A binder at this site on thioredoxin from Enterobacterales has to cover two tryptophans, several prolines and a valine while also satisfying exposed backbone groups and nearby acidic side chains. All structures and binding effects described here are predictions, and none has been measured.

Target sequence: MAEMKDYSENNFHEVEWEEGISVVRFHAPWCPPCRSSSDVFEKFAEGLDASVHAGRVNTDTAPALAVRYEIWGLPTVIMFRDGQEVKRINGVKSLSVYRNAFEKI

Starting nanobody, numbered sequentially along the chain: QVQLQESGGGLEQPGGSLRLSCATSGVISNLYAVGWYRQAPGKQRELVATFLLRDTPVYADFVEGRFTISRDNAKNTVYLQMNGLRPEDTAVYYCHAVLLSDDWWNSYRYWGQGTQVTVSS

A model of the two together, with the target as the first chain:
Amino acid sequence: MAEMKDYSENNFHEVEWEEGISVVRFHAPWCPPCRSSSDVFEKFAEGLDASVHAGRVNTDTAPALAVRYEIWGLPTVIMFRDGQEVKRINGVKSLSVYRNAFEKI
Amino acid sequence: QVQLQESGGGLEQPGGSLRLSCATSGVISNLYAVGWYRQAPGKQRELVATFLLRDTPVYADFVEGRFTISRDNAKNTVYLQMNGLRPEDTAVYYCHAVLLSDDWWNSYRYWGQGTQVTVSS
Repeated sequence: MAEMKDYSENNFHEVEWEEGISVVRFHAPWCPPCRSSSDVFEKFAEGLDASVHAGRVNTDTAPALAVRYEIWGLPTVIMFRDGQEVKRINGVKSLSVYRNAFEKI
Repeated sequence: QVQLQESGGGLEQPGGSLRLSCATSGVISNLYAVGWYRQAPGKQRELVATFLLRDTPVYADFVEGRFTISRDNAKNTVYLQMNGLRPEDTAVYYCHAVLLSDDWWNSYRYWGQGTQVTVSS
């Protein structure tokens, strides 16, 4: 199973510089829909192969990443292939939405 | 709706300084983001500096410490102090603001009309 990681500016190179697939959720502690929907993304991440980098970015503590990826709504999930953004999902979504998007990357 | 009005652009010599102002029609502390982008001819619009909700600003790498973003909440105004100007800083500078929708999933993004900054070569 993929292990959920906390990314910041210091370690986001693990997503940007590596081959493979990453799924990253942008959130903030003051964001009520982020808090109420975190378990759905965690359940999605649990179902991923261990080779997939799964993680989250707190936009309060890593604002440069939020600006770099133009995170203008919360929560936002971005899926990367070989360090490149290939899918973006805005807002609170069901488990099947994340799974269907992942299948197509 | 948020209205943005830039001012303070102009012509400067290399190494000179300009201070840009952006007056907002709304309460600036309610904005998710407020800051500055620029667009040079033939190039895409790019970030210069912005505040996200907290008071810690974010700067583009090319700023290299030369520009400082600040704000005056009482006047609902955001500033960009530009020092050490270079010819490559020549661009239209746009104020940009983001207000989150009630559900937080979406945003309303607002742009000012832009103010021209020209640095002679």

The starting design is the first baseline, and each mutant is built from and compared with the best design so far. All edits are in the binder.

The first mutant combines tryptophan 104 to tyrosine, serine 107 to isoleucine and arginine 109 to lysine, all in CDR3. Trp104 covers the target's Trp30, Cys31, Pro32 and Pro33 and shares a backbone hydrogen bond with its Leu74. Ser107 and Arg109 lie against target Trp72, the serine also bonding to its backbone. The modelled interaction gets much weaker. No reliable pose emerges, so the cause is unclear.

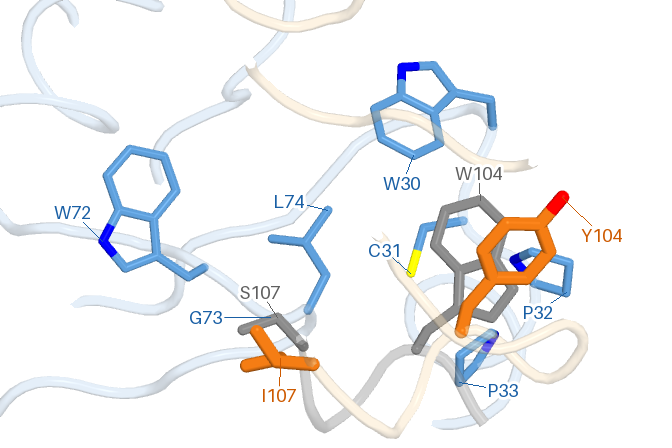
Tryptophan 104 to tyrosine and serine 107 to isoleucine are overlaid on the baseline pose, with old side chains gray, new ones orange and target residues, including Trp30 and Trp72, blue. Only one of the repeated predictions is pictured each time, with dashes for its possible hydrogen bonds; a bond that most other predictions lack is treated as absent in the text.

Tryptophan 104 to tyrosine is next joined by leucine 53 to proline and arginine 109 to leucine. Leu53, in CDR2, touches target Trp30, and Arg109 touches target Trp72. Again the modelled interaction is far weaker, with no dependable pose. Proline may distort CDR2, but the edits cannot be separated.

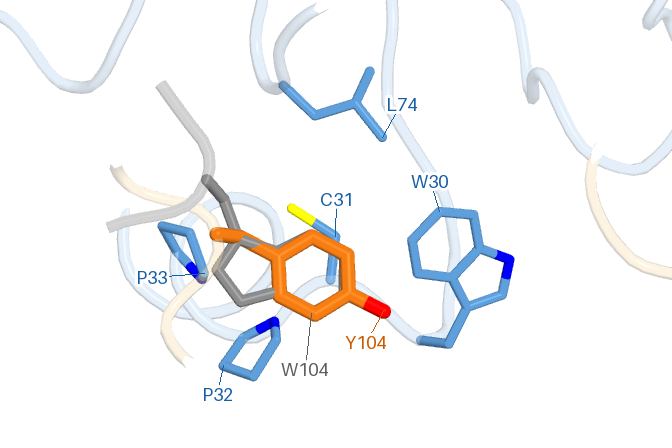
Tryptophan 104 to tyrosine is overlaid on the baseline pose beside target Trp30, Pro32 and Pro33.

Made alone, tryptophan 104 to tyrosine shrinks the ring covering target Trp30 to Pro33. The modelled interaction gets much stronger, and this mutant becomes the baseline. Tyr104 keeps its predecessor's contacts except Cys31, and binder Arg109 gains a salt bridge to target Glu70. The smaller ring may let CDR3 seat better, and the two earlier losses probably involve the accompanying edits.

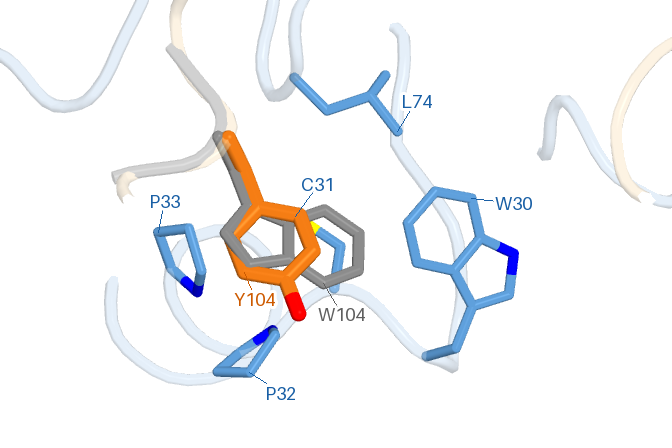
Tryptophan 104 to tyrosine is shown with target Trp30, Cys31, Pro32, Pro33 and Leu74.

Tyrosine 104 to aspartate comes with asparagine 106 to glycine and serine 107 to alanine. These replace the ring on target Trp30, Pro32 and Pro33, a side chain grazing target Trp72 and Gly73, and the serine bonded to Trp72. A large weakening of the modelled interaction follows. The pose is uncertain, though a charge plausibly suits this nonpolar patch poorly.

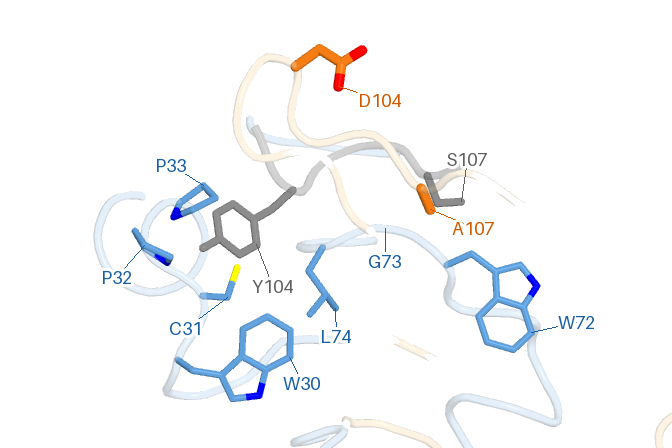
Tyrosine 104 to aspartate and serine 107 to alanine are overlaid on the baseline pose near target Trp30, Pro33 and Trp72.

Leucine 99 to lysine alters a CDR3 residue with no lasting target contact. The modelled interaction is essentially unchanged, and the baseline stays. Lysine makes no steady contact either, which probably explains the tolerance.

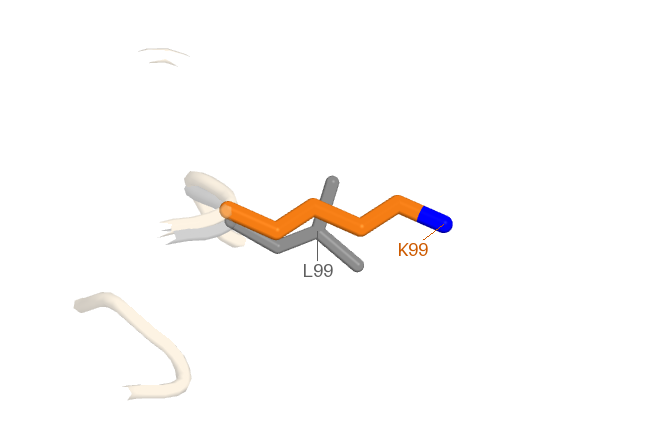
Leucine 99 to lysine is shown, with no target residue near enough to draw.

Tyrosine 104 to isoleucine puts a branched side chain where the ring meets target Trp30, Pro32 and Pro33. This makes the modelled interaction much weaker. Ile104 keeps the bond to target Leu74 and reaches Cys31 but loses Pro32, suggesting that a flat ring fits here better.

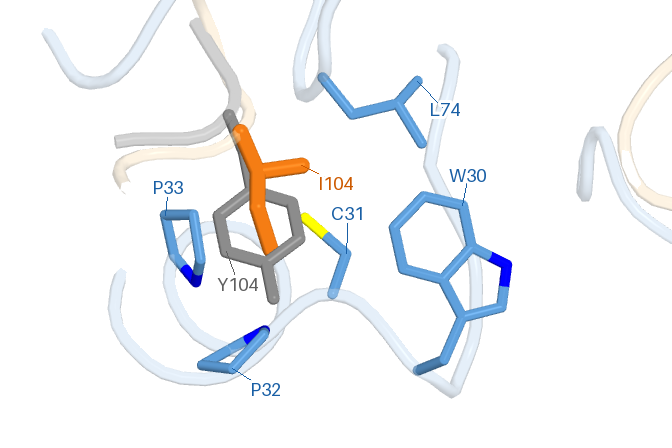
Tyrosine 104 to isoleucine is shown against target Trp30, Cys31, Pro32 and Pro33.

In CDR2, leucine 52 to histidine replaces a contact with target Pro63. The modelled interaction gets weaker. His52 touches target Pro63, Ala66 and Val67, while binder Arg109 loses its salt bridge. Despite the added contacts, a polar ring may be a poor match for this nonpolar helix.

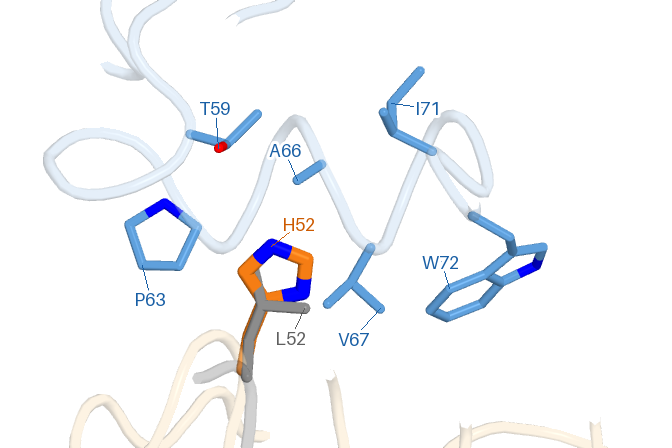
Leucine 52 to histidine is shown beside target Pro63, Ala66 and Val67.

Threonine 56 to serine removes a methyl group from another CDR2 residue touching target Pro63. The modelled interaction holds about level, and the edit is not kept. Ser56 has no steady contact, so the threonine's probably matters little.

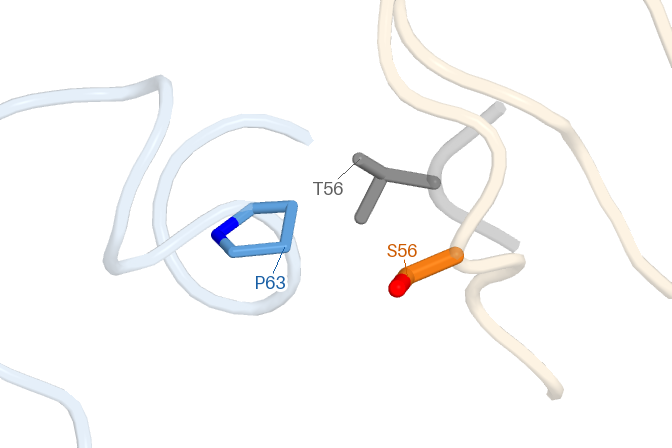
Threonine 56 to serine is shown near target Pro63.

Leucine 53 to methionine, threonine 56 to proline and tyrosine 104 to tryptophan together alter contacts with target Trp30, Pro63 and the Pro32–Pro33 pair. The modelled interaction comes out far weaker. Met53 still meets Trp30, Pro56 leaves the target, and Trp104 resumes its original contacts. Undoing the beneficial tyrosine edit probably accounts for much of the loss.

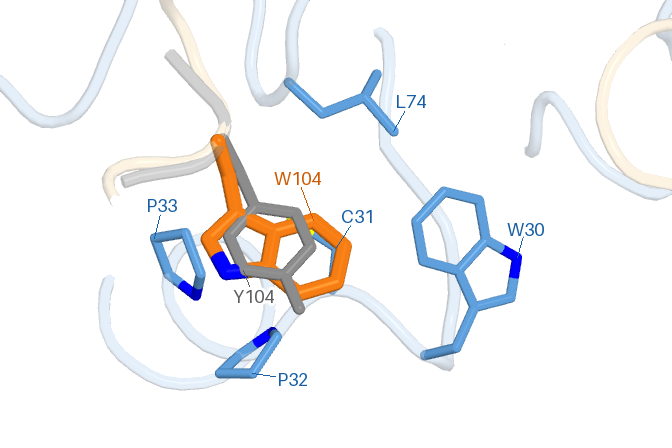
Tyrosine 104 to tryptophan is shown with target Trp30, Cys31, Pro32 and Pro33.

Serine 107 to glycine deletes a side chain that rests on target Trp72 and bonds to its backbone. The modelled interaction gets stronger, giving a new baseline. Gly107 bonds to Trp72 backbone to backbone, perhaps because glycine lets the loop approach more closely.

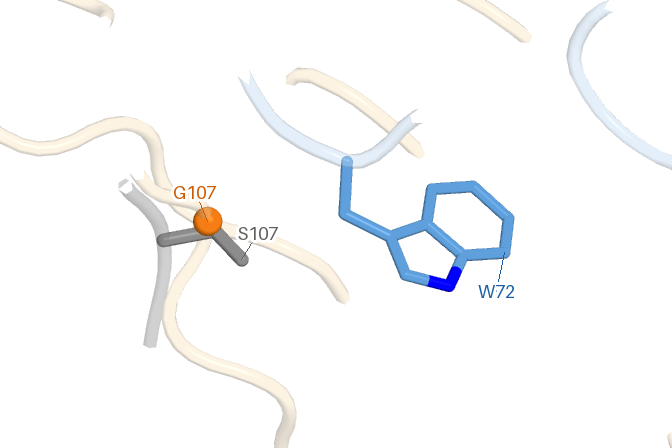
Serine 107 to glycine is shown next to target Trp72.

Arginine 109 to glutamate reverses the charge of a residue that pairs with target Glu70 and lies on target Trp72. The result is a weaker modelled interaction. Glu109 stays on Trp72, but the salt bridge is gone, a likely cost in this setting.

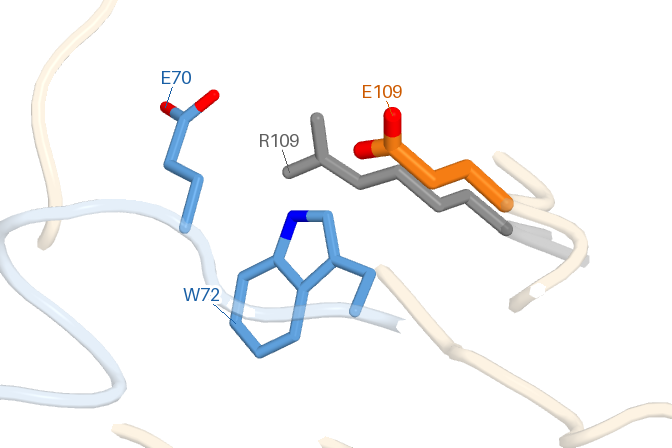
Arginine 109 to glutamate is shown with target Glu70 and Trp72.

Another mutant carries tyrosine 32 to asparagine, leucine 52 to phenylalanine and arginine 54 to leucine. Tyr32, in CDR1, spans target Trp30 and Trp72, Leu52 meets target Pro63 and Val67, and Arg54 skims target Asp60. The modelled interaction weakens greatly. Asn32 hardly reaches either tryptophan and Leu54 has no steady contact, while Phe52 spreads onto target Thr59, Ala66 and Trp72. Losing the spanning ring is a plausible but unisolated cause.

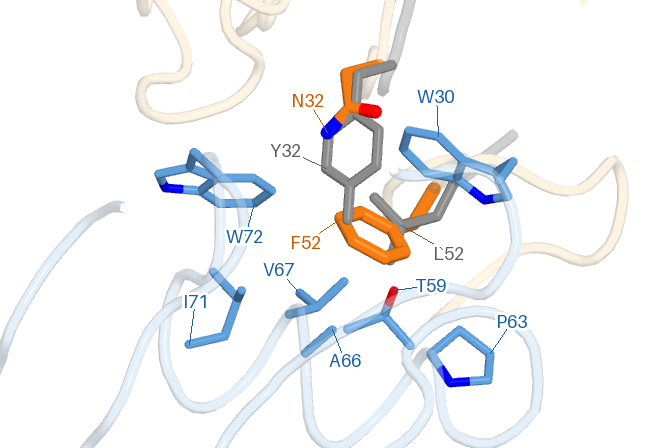
Leucine 52 to phenylalanine and tyrosine 32 to asparagine are shown among target Trp30, Pro63, Val67 and Trp72.

Leucine 53 to tyrosine and aspartate 55 to serine accompany arginine 109 to glutamate. Leu53 touches target Trp30, Asp55 has no steady partner, and Arg109 meets target Glu70 and Trp72. The modelled interaction strengthens, and all three edits enter the baseline. Tyr53 lies on Trp30, Ser55 reaches target Pro63, and Glu109 now hydrogen-bonds to Trp72 as well as touching it. Because the glutamate alone is unfavorable, the gain probably comes from the CDR2 edits or from the combination.

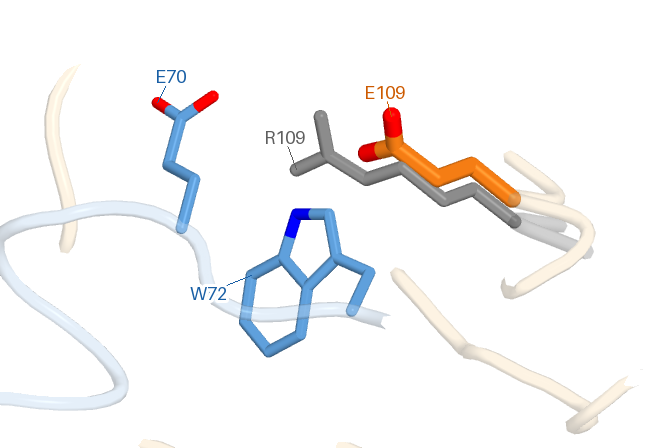
Arginine 109 to glutamate is shown beside target Glu70 and Trp72.

Three CDR2 edits follow: threonine 50 to alanine, tyrosine 53 to serine and valine 58 to leucine. Thr50 touches target Val67, Tyr53 target Trp30, and Val58 target Pro63, Ala64 and Val67. Together they make the modelled interaction weaker. Ala50 loses contact, Leu58 loses Pro63, and Ser53 trades packing for hydrogen bonds to target Trp30 and Asp60. Those bonds apparently do not repay the lost nonpolar contact.

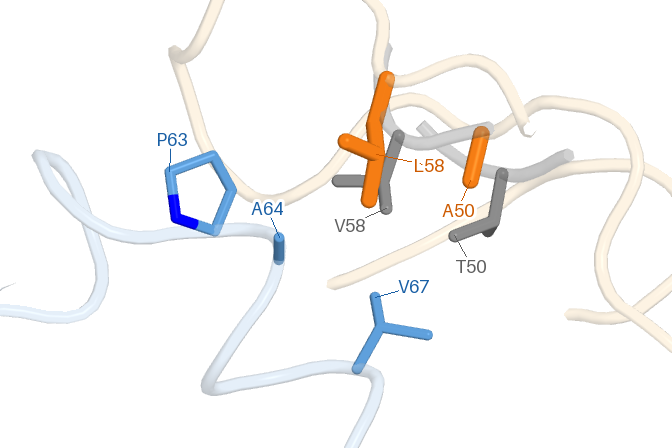
Valine 58 to leucine and threonine 50 to alanine are shown against target Pro63, Ala64 and Val67.

Alanine 33 to leucine and valine 98 to tryptophan are combined with tyrosine 104 to leucine. Ala33 brushes target Trp72, Val98 rests on it, and Tyr104 covers target Trp30, Pro32 and Pro33. The modelled interaction gets much weaker. Leu33 and Trp98 both contact Trp72, the latter bonding to its backbone, but binder Thr50, His96 and Trp105 each lose a contact. Leu104, like isoleucine, misses Pro32. Crowding and the lost ring may both contribute.

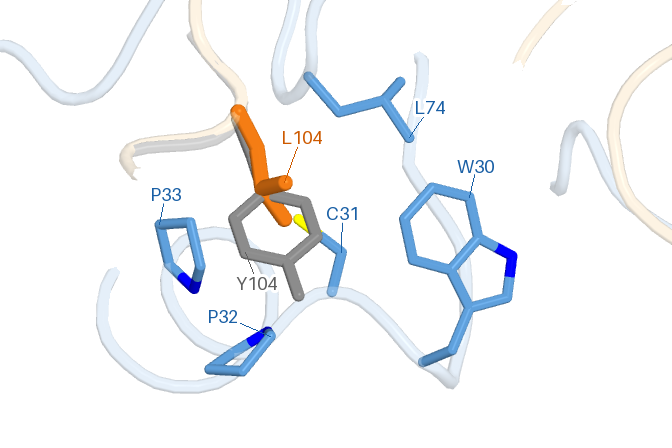
Tyrosine 104 to leucine is shown with target Trp30, Cys31, Pro32 and Pro33.

Asparagine 30 to aspartate in CDR1 joins leucine 99 to lysine and serine 101 to glycine in CDR3, all at positions without steady target contact. The modelled interaction gets stronger, and the edits are kept. The new residues make no steady contact either, but binder Trp105 gains a backbone hydrogen bond to target Leu74. A shift in CDR3 is possible, although the contacts do not reveal which edit matters.

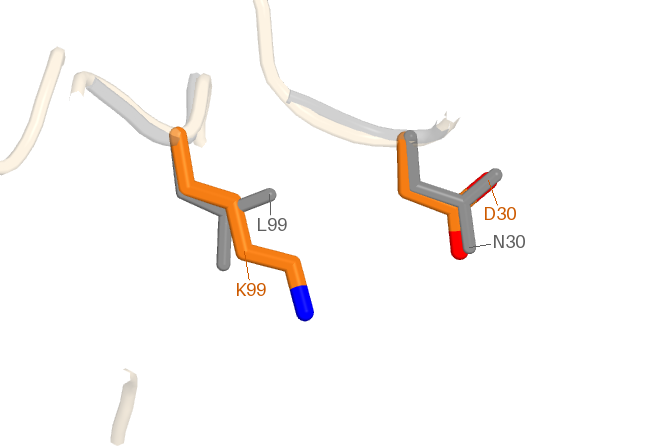
Asparagine 30 to aspartate and leucine 99 to lysine are shown, with no target residue in drawing range.

This mutant is the best overall, with a confidently predicted interface and a far stronger modelled interaction than the starting design. It carries Asp30, Tyr53, Ser55, Lys99, Gly101, Tyr104, Gly107 and Glu109.

Final sequence: QVQLQESGGGLEQPGGSLRLSCATSGVISDLYAVGWYRQAPGKQRELVATFLYRSTPVYADFVEGRFTISRDNAKNTVYLQMNGLRPEDTAVYYCHAVKLGDDYWNGYEYWGQGTQVTVSS

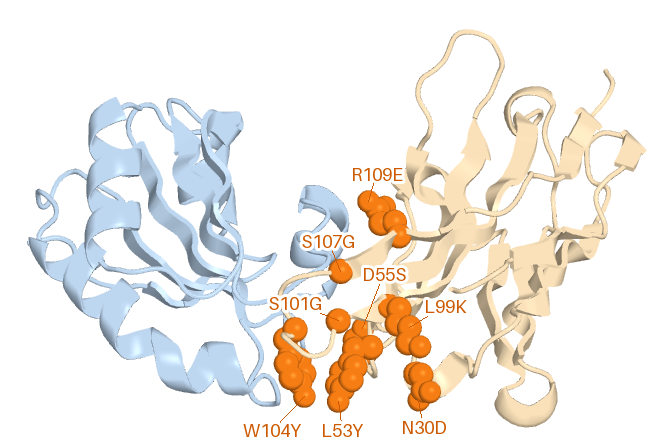
The final complex shows the target in pale blue, the binder in pale orange and side chains that differ from the start as orange spheres.

The predictions favor a binder with tyrosine at 104 over target Trp30 to Pro33, glycine at 107, and CDR3 backbone bonds to target Trp72 and Leu74. Less directly, they support aromatic rings at binder positions 32 and 53 against the target's tryptophans, and modest, largely nonpolar side chains at 50, 52 and 58 along its Pro63–Val67 helix. Binder Trp105, on target Pro33, Gly91 and Val92, is part of the interface but untested. The predictions disfavor tryptophan or aliphatic residues at 104, histidine at 52 and glutamate at 109 as a lone edit. Combined edits also caution against a charge at 104 and extra bulk around target Trp72.